The starting design was a 64-residue minibinder that laid two helices against a ribosomal L7Ae/L30e/S12e/Gadd45 family protein from Bacillota.

Target sequence: MKDKVLNYLGLAARGRLLVSGYNTCVFMIDKRKVRLLVIAEDLSENSIKKITGIAERKNVPYRIYGSMRELSHMTGKTDSGIFGVTDENLAKVISEKIDHRES

Starting design: SEEEIKEEIKEELEGIMEILKRMYIAASDLRKRNGGFYEFFNRIKRELLEMHDSAMDLEDELDD

The predicted pose of the binder on its target:
């Protein structure tokens, strides 16, 4: 079965409803454009702590999901483990599908 | 054969999902341009994701 979360992230990337990379995501969080951060599971502990700290201070929801390889492949974005979904509807659906898969 | 019928249905579902994705992107672009119709486009986008989700579920059932 194809991963629905990765499929929706691919749609977001295709529609330019996704930004990627630490600096770009921080910039877009400051612009209040990020509706959900998706963070790769295999980022270093320090990298995860840094971006989640920013998200928490700015009240941006986030989820840790997928490997850098999976996320980069599906979105077509190279060398990234941090993604910002800027579309409200996709952010909601992605969050729900991640939460449904947990346990 | 049953396998041939299942494969044909999967191909049709993939075509439908491609159309739904294109509609989602178009609706997203129109919503950005037309703030006065925010709720209408927002509803359309939700419905498109629901239809896409259902198509993925059916495709998955065919792999059983």
């Amino acid at each position: 079965m194809k991963d629905k979360v990765l499929n929706y992230l691919g749609l977001a990337a295709r529609g330019r409803l996704l930004v990627s990379g630490y600096n770009t995501c921080v910039f877009m969080i400051d612009k209040r454009k990020v509706r959900l951060l998706v963070i790769a599971e295999d980022l270093s502990e320090n990298s995860i702590k840094k971006i989640t700290g920013i998200a928490e201070r700015k009240n941006v929801p986030y989820r840790i999901y997928g490997s850098m390889r999976e996320l980069s492949h599906m979105t077509g974005k190279t060398d990234s483990g941090i993604f910002g979904v800027t579309d409200e509807n996709l952010a909601k659906v992605i969050s729900e599908k991640i939460d449904h898969r947990e346990s | 054969s049953e396998e041939e019928i299942k494969e044909e249905i999967k191909e049709e579902l993939e075509g439908i999902m491609e159309i739904l994705k294109r509609m989602y992107i178009a609706a997203s672009d129109l919503r950005k341009r037309n703030g006065g119709f925010y709720e209408f486009f927002n509803r359309i986008k939700r419905e498109l994701l629901e239809m896409h989700d259902s198509a993925m579920d059916l495709e998955d059932e065919l792999d059983d």

The binder's first helix covered the target's Leu11, Gly15, Leu17 and Leu90, beside Arg14. Its second ran from the target's acidic Asp87 and Glu88, across Tyr8 and Val93, to the basic Lys4 and Lys97. All structures, and all verdicts on whether binding rose, fell or held, came from computation rather than measurement. Each design altered the incumbent, the best binder so far, and its substitutions were carried forward only if it ranked higher.

The first design put phenylalanine in place of Tyr24, which lay against target Leu11, Leu17 and Leu90 and hydrogen-bonded to Asp87. The substitution was predicted to be harmless. The ring kept Leu11 and Leu90 and met Asn89 while losing Leu17 and Asp87, suggesting that the hydroxyl was dispensable.

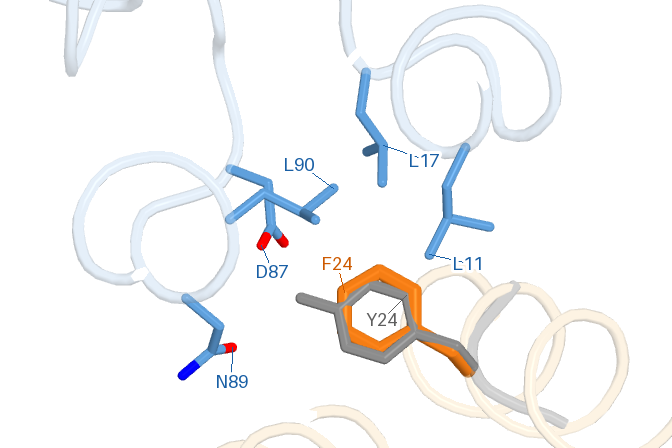
Phenylalanine in place of Tyr24 near target Leu11, Asp87 and Leu90, with the old side chain gray, the new one orange and target residues blue. Dashes in these pictures mark polar contacts in a single prediction; the text goes by what most predictions agree on, which may be fewer bonds.

Next came histidine in place of Arg22, lysine in place of Arg31 and glycine in place of Asp53. Arg22 had sat near target Arg14, Arg31 had paired with Asp87, and Asp53 had bridged Lys4 and Lys97 while hydrogen-bonding to Tyr8. The design ranked lower. His22 hydrogen-bonded to Arg14 and Lys31 paired with Glu88, but glycine only grazed Tyr8. Losing the aspartate's network was a plausible cause, though it was not isolated.

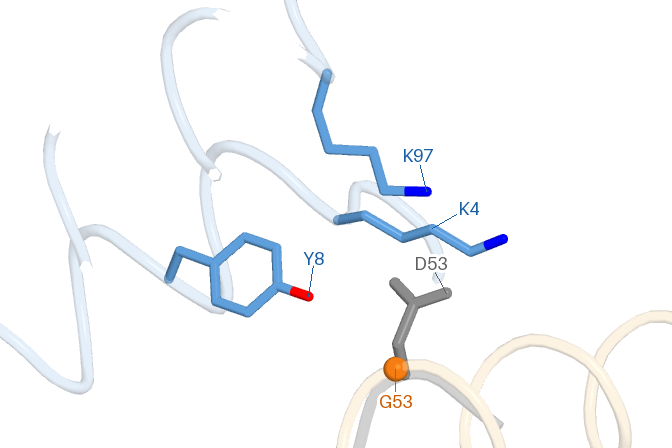
Glycine in place of Asp53, with target Lys4, Tyr8 and Lys97.

The third design had methionine in place of Leu49, glutamate in place of Asp53 and arginine in place of Met56. Flanking the aspartate's network, Leu49 had nestled among target Tyr8, Asn89, Leu90 and Val93, and Met56 against Lys4 and Asn7. It was expected to be a much weaker binder. Met49 lost Asn89, Arg56 lost Asn7, and neither Glu53 nor binder Asp57 paired with Lys4. A positive charge beside that lysine, together with longer side chains, may have disturbed the fit.

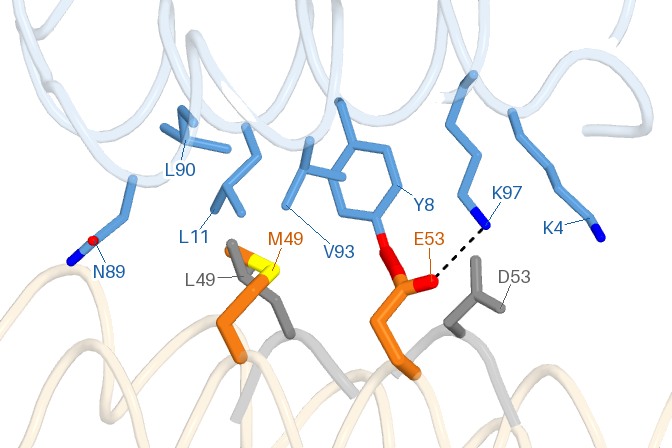
Methionine in place of Leu49 and glutamate in place of Asp53, with target Lys4, Tyr8, Val93 and Lys97.

Glutamate in place of Lys21 was combined with serine in place of Asn42 and glutamine in place of His52. The originals had, respectively, touched target Leu11, hydrogen-bonded to Asn89, and brushed Asn7 and Tyr8. The ranking hardly moved. Gln52 rested on Tyr8, Ser42 lost the hydrogen bond, and Glu21 took over the Arg14 salt bridge from binder Glu18, so gains and losses may have cancelled.

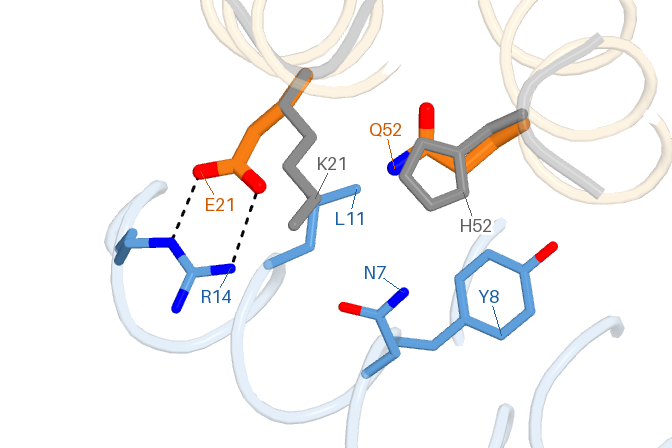
Glutamate in place of Lys21 and glutamine in place of His52, with target Tyr8, Leu11 and Arg14.

Isoleucine in place of His52, at the fringe of target Asn7 and Tyr8, was tried alone. It was predicted to be helpful, and this design became the incumbent. Isoleucine only skimmed Tyr8 and Leu11, so the contacts did not explain the gain, although a nonpolar side chain may suit those neighbors.

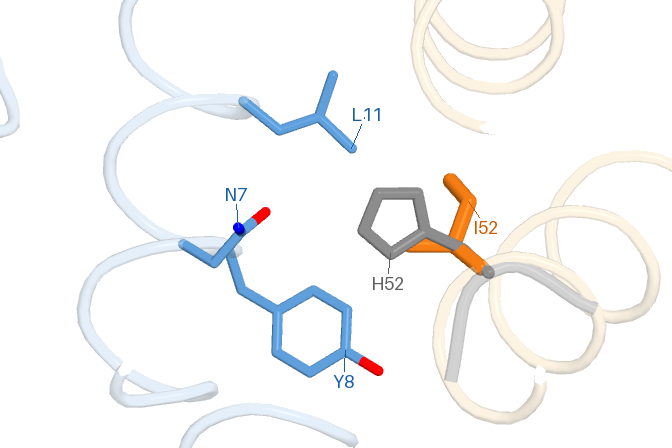
Isoleucine in place of His52, with target Asn7, Tyr8 and Leu11.

The next design carried glutamine in place of Arg46, valine in place of Leu49 and glutamate in place of Asp57. Arg46 had grazed target Asn89, Leu49 had filled the patch around Tyr8 and Val93, and Asp57 had paired with Lys4. It ranked about level. Valine retained only Val93, but Glu57 kept the salt bridge and binder Ile52 settled onto Tyr8, perhaps compensating.

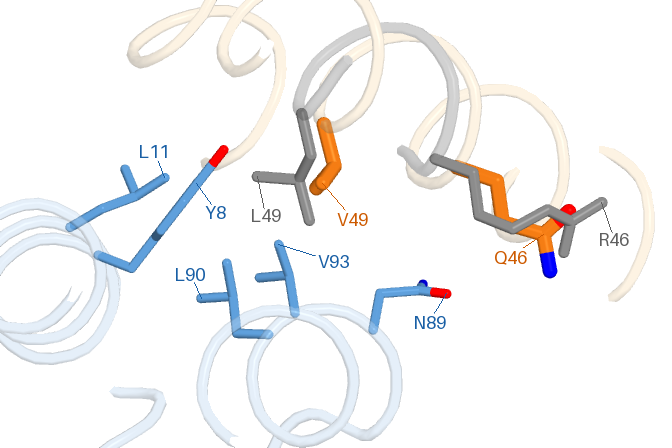
Valine in place of Leu49 and glutamine in place of Arg46, with target Tyr8, Asn89 and Val93.

Leucine in place of Lys10 changed a residue with no lasting target contact. Predicted binding held steady, probably because leucine also stayed clear of the interface.

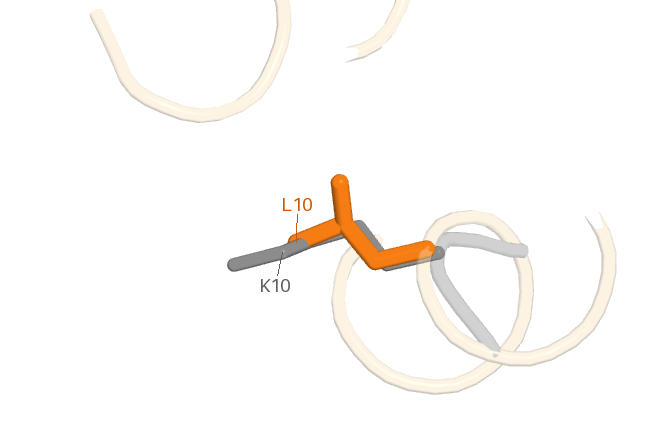
Leucine in place of Lys10, with no target residue close enough to draw.

Another design put leucine in place of Glu18, asparagine in place of Ile25 and arginine in place of Lys45. Glu18 had paired with target Arg14 and Lys45 with Asp87, while Ile25 had covered Leu11, Arg14 and Gly15. The combination was predicted to be harmful. Arg45 reached both Asp87 and Glu88, but Leu18 disengaged, Asn25 kept only Gly15, and packing on target Leu17 was lost. The first helix's looser hold probably outweighed the added salt bridge.

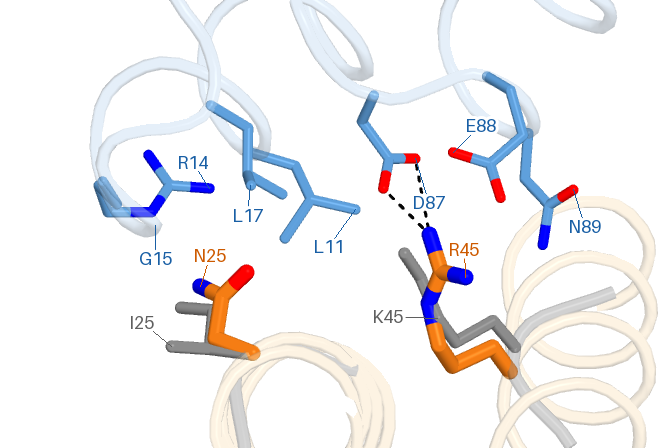
Asparagine in place of Ile25 and arginine in place of Lys45, with target Leu11, Gly15, Asp87 and Glu88.

Asparagine in place of Asp53, phenylalanine in place of Met56 and methionine in place of Asp57 then reworked the surface touching target Lys4, Asn7, Tyr8 and Lys97. The set was predicted to be harmless. Asn53 hydrogen-bonded to Lys97, Phe56 preserved the packing, and Met57 found no partner. Binder Asp60 now paired with Lys4, possibly standing in for the missing acids.

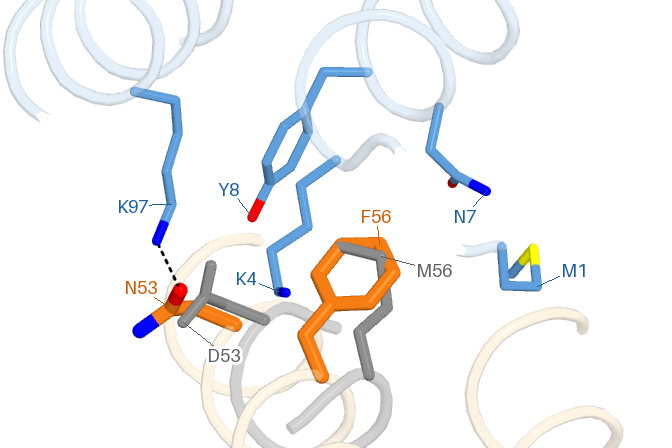
Phenylalanine in place of Met56 and asparagine in place of Asp53, with target Lys4, Asn7, Tyr8 and Lys97.

The tenth design had lysine in place of the binder's Gly15, threonine in place of Asn42 and serine in place of Asp64. Only Asn42 had engaged the target, through a hydrogen bond to Asn89. Expected to be a stronger binder, it became the incumbent. Thr42 merely brushed Asn89, binder Lys45 leaned onto that residue, and binder Arg31 lost its bridge to Asp87. These contacts offered no clear explanation. Replacing a flexible glycine may have steadied the first helix, but no substitution could be credited separately.

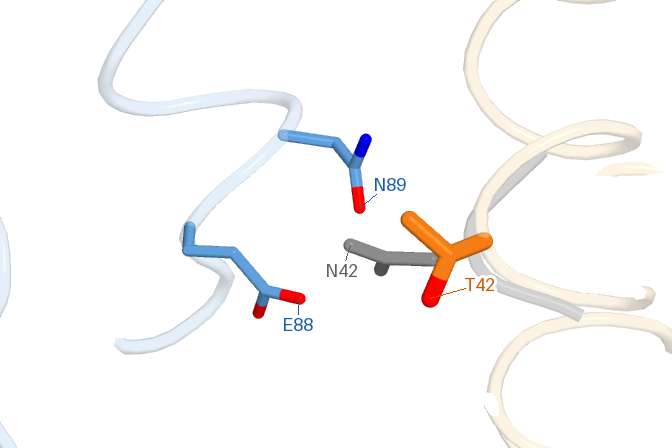
Threonine in place of Asn42, with target Glu88 and Asn89.

Asparagine in place of Asp60, which scarcely reached target Met1 and Lys2, left the ranking about the same. It rested against Met1 and hydrogen-bonded to the Lys2 backbone, but contacts at a chain end may be worth little.

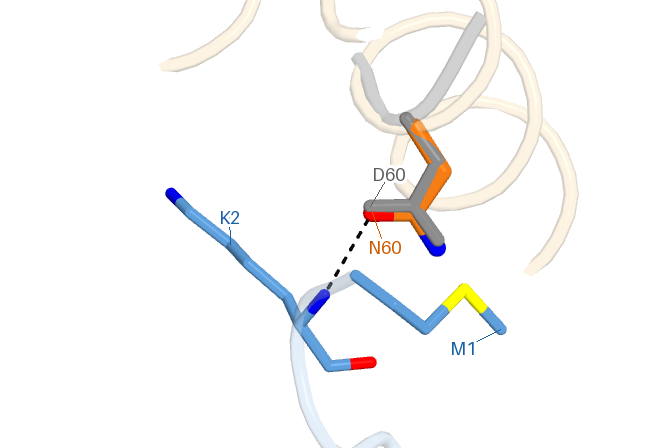
Asparagine in place of Asp60, with target Met1 and Lys2.

Leucine in place of Glu18 and phenylalanine in place of Tyr24 returned alongside tyrosine in place of Ile25. The originals had held target Arg14, Asp87 and the nonpolar surface around Leu11. This design ranked lower. Tyr25 kept the packing and hydrogen-bonded to the Leu11 backbone, yet the Arg14 salt bridge and Leu17 contacts vanished again. Since Phe24 alone had been tolerated, position 18 or 25 seemed the likelier cause.

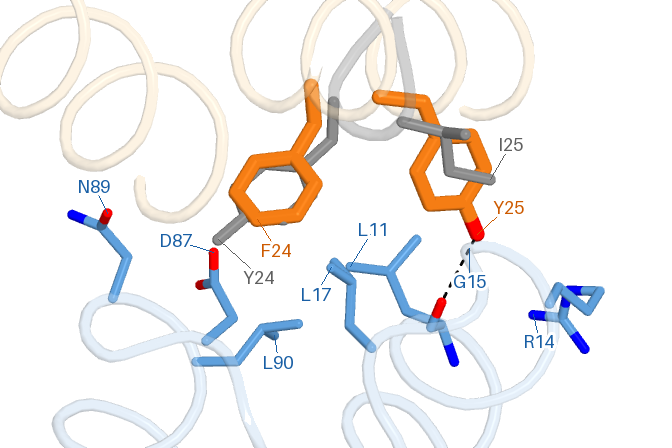
Phenylalanine in place of Tyr24 and tyrosine in place of Ile25, with target Leu11, Arg14, Leu17 and Leu90.

Aspartate in place of Glu18 shortened the partner of target Arg14. The substitution was predicted to be harmless. The salt bridge survived, suggesting that charge mattered more than length.

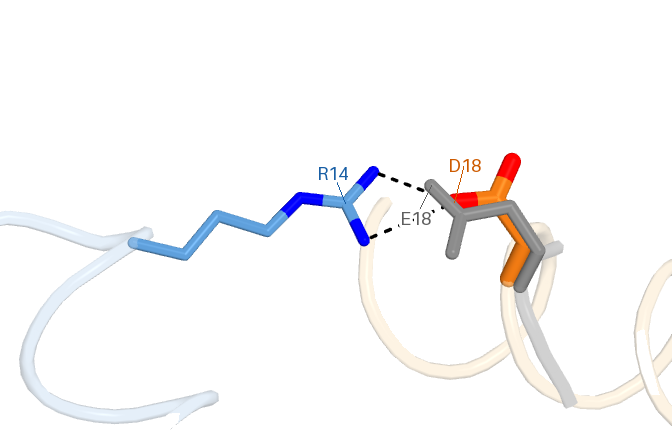
Aspartate in place of Glu18, with target Arg14.

Phenylalanine in place of Asp53 changed only the residue linking target Lys4, Tyr8 and Lys97. The result was expected to be a weaker binder. The ring lay against both lysines but offered neither salt bridges nor a hydrogen bond. Given the earlier tolerance of asparagine, this site appeared to prefer a compact polar group.

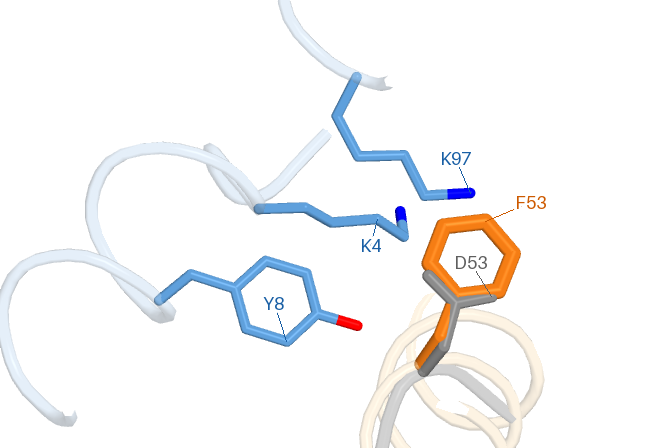
Phenylalanine in place of Asp53, with target Lys4, Tyr8 and Lys97.

Methionine in place of the binder's Glu14, which had no stable target partner, ranked level with the incumbent. Methionine found none either, which probably explained the tie.

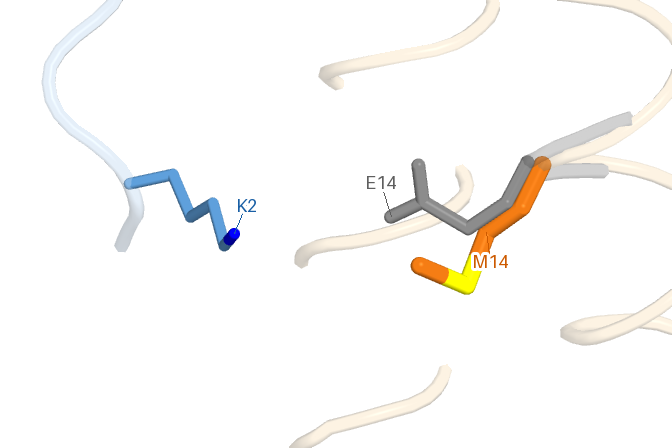
Methionine in place of binder Glu14, with target Lys2.

Alanine in place of Glu59 removed another acid without a regular target contact. Predicted binding was essentially unchanged. Alanine stayed unengaged, and new packing of binder Met56 on target Met1 apparently added little.

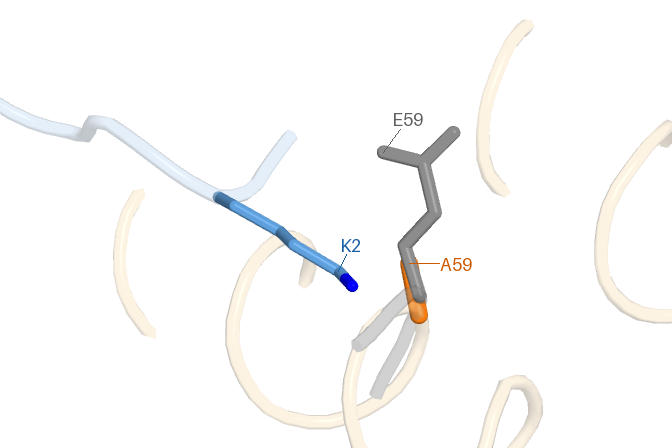
Alanine in place of Glu59, with target Lys2.

Glutamate in place of Lys21 then joined aspartate in place of Arg22 and asparagine in place of Asp60. Lys21 had contacted target Asn7 and Leu11, Arg22 had grazed Arg14, and Asp60 had skirted Met1 and Lys2. The design ranked about the same. Asn60 engaged Met1 and Lys2, and both new acids paired with Arg14 while binder Glu18 let go, so the arginine seemed simply to exchange partners.

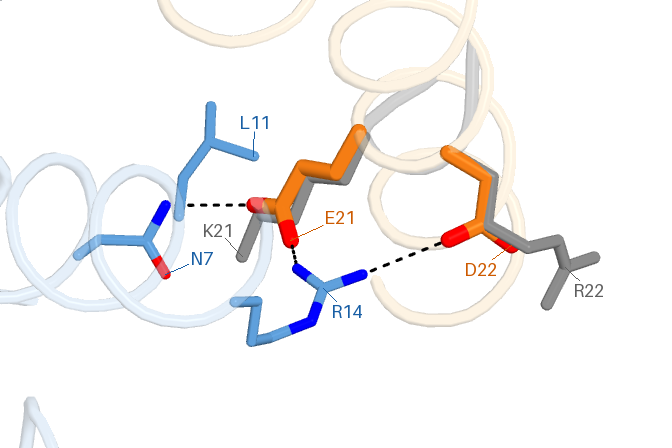
Glutamate in place of Lys21 and aspartate in place of Arg22, with target Asn7, Leu11 and Arg14.

Glutamine in place of Asp60, at the edge of target Met1 and Lys2, was predicted to be harmless. It made no persistent contact, consistent with a peripheral position.

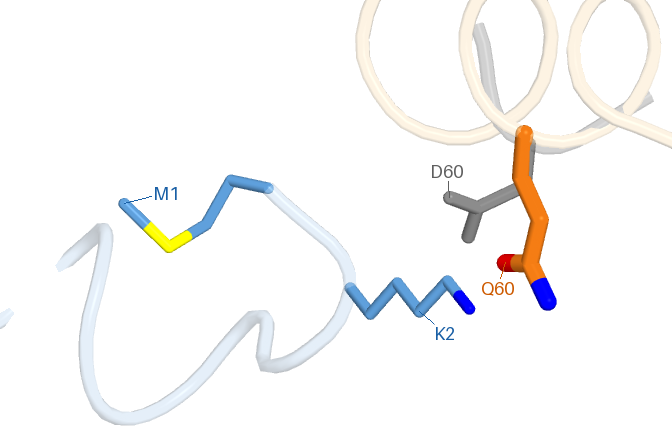
Glutamine in place of Asp60, with target Met1 and Lys2.

Glutamate in place of Phe40 put a charge where the ring had made no sustained target contact. The ranking held, presumably because glutamate also lay outside the interface.

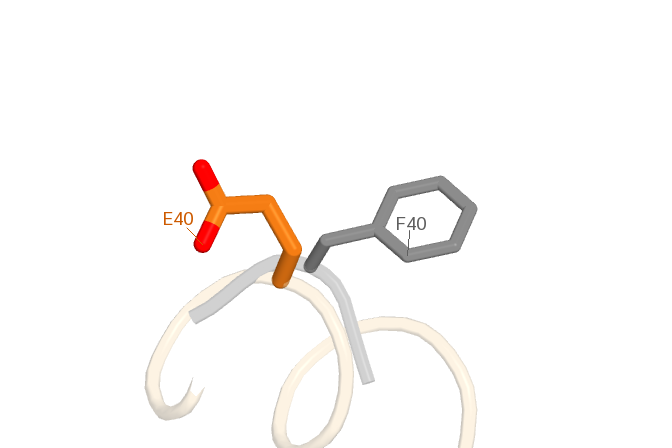
Glutamate in place of Phe40, with no target residue close enough to draw.

The best design overall was the tenth, which ranked far higher than the start. It carried lysine in place of Gly15, threonine in place of Asn42, isoleucine in place of His52 and serine in place of Asp64.

Final design: SEEEIKEEIKEELEKIMEILKRMYIAASDLRKRNGGFYEFFTRIKRELLEMIDSAMDLEDELDS

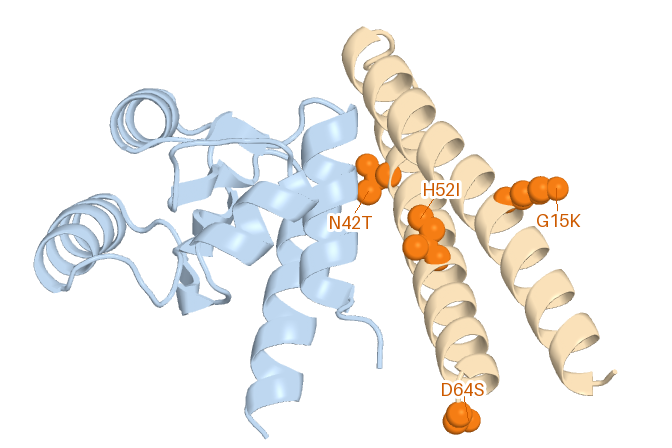
The final complex, with the target pale blue, the binder pale orange and side chains that differ from the start as orange spheres.

The predictions favored a nonpolar center with complementary charges around it. Binder Tyr24, Ile25 and Ser28 covered the target surface around Leu11 and Leu17, while Leu49 and Met56 flanked target Tyr8. Phenylalanine was tolerated at 24 and, within combinations, so were valine at 49 and phenylalanine at 56. Isoleucine at 52 was the only substitution shown to help alone, whereas Lys15, Thr42 and Ser64 were favored as a group.

Around that center, the favored designs kept an acid within reach of target Arg14, from binder position 18 or a neighbor, and a compact polar residue at 53 facing target Lys97. An acid at 53, 57 or 60 met target Lys4, while binder Arg31, Tyr38 and Lys45 engaged target Asp87 and Glu88. The predictions argued directly against phenylalanine at 53. They also disfavored combinations that put glycine there or replaced Glu18 and Ile25 together, and most of all the one joining Met49, Glu53 and Arg56. Extra contacts with the target's first two residues brought no predicted gain.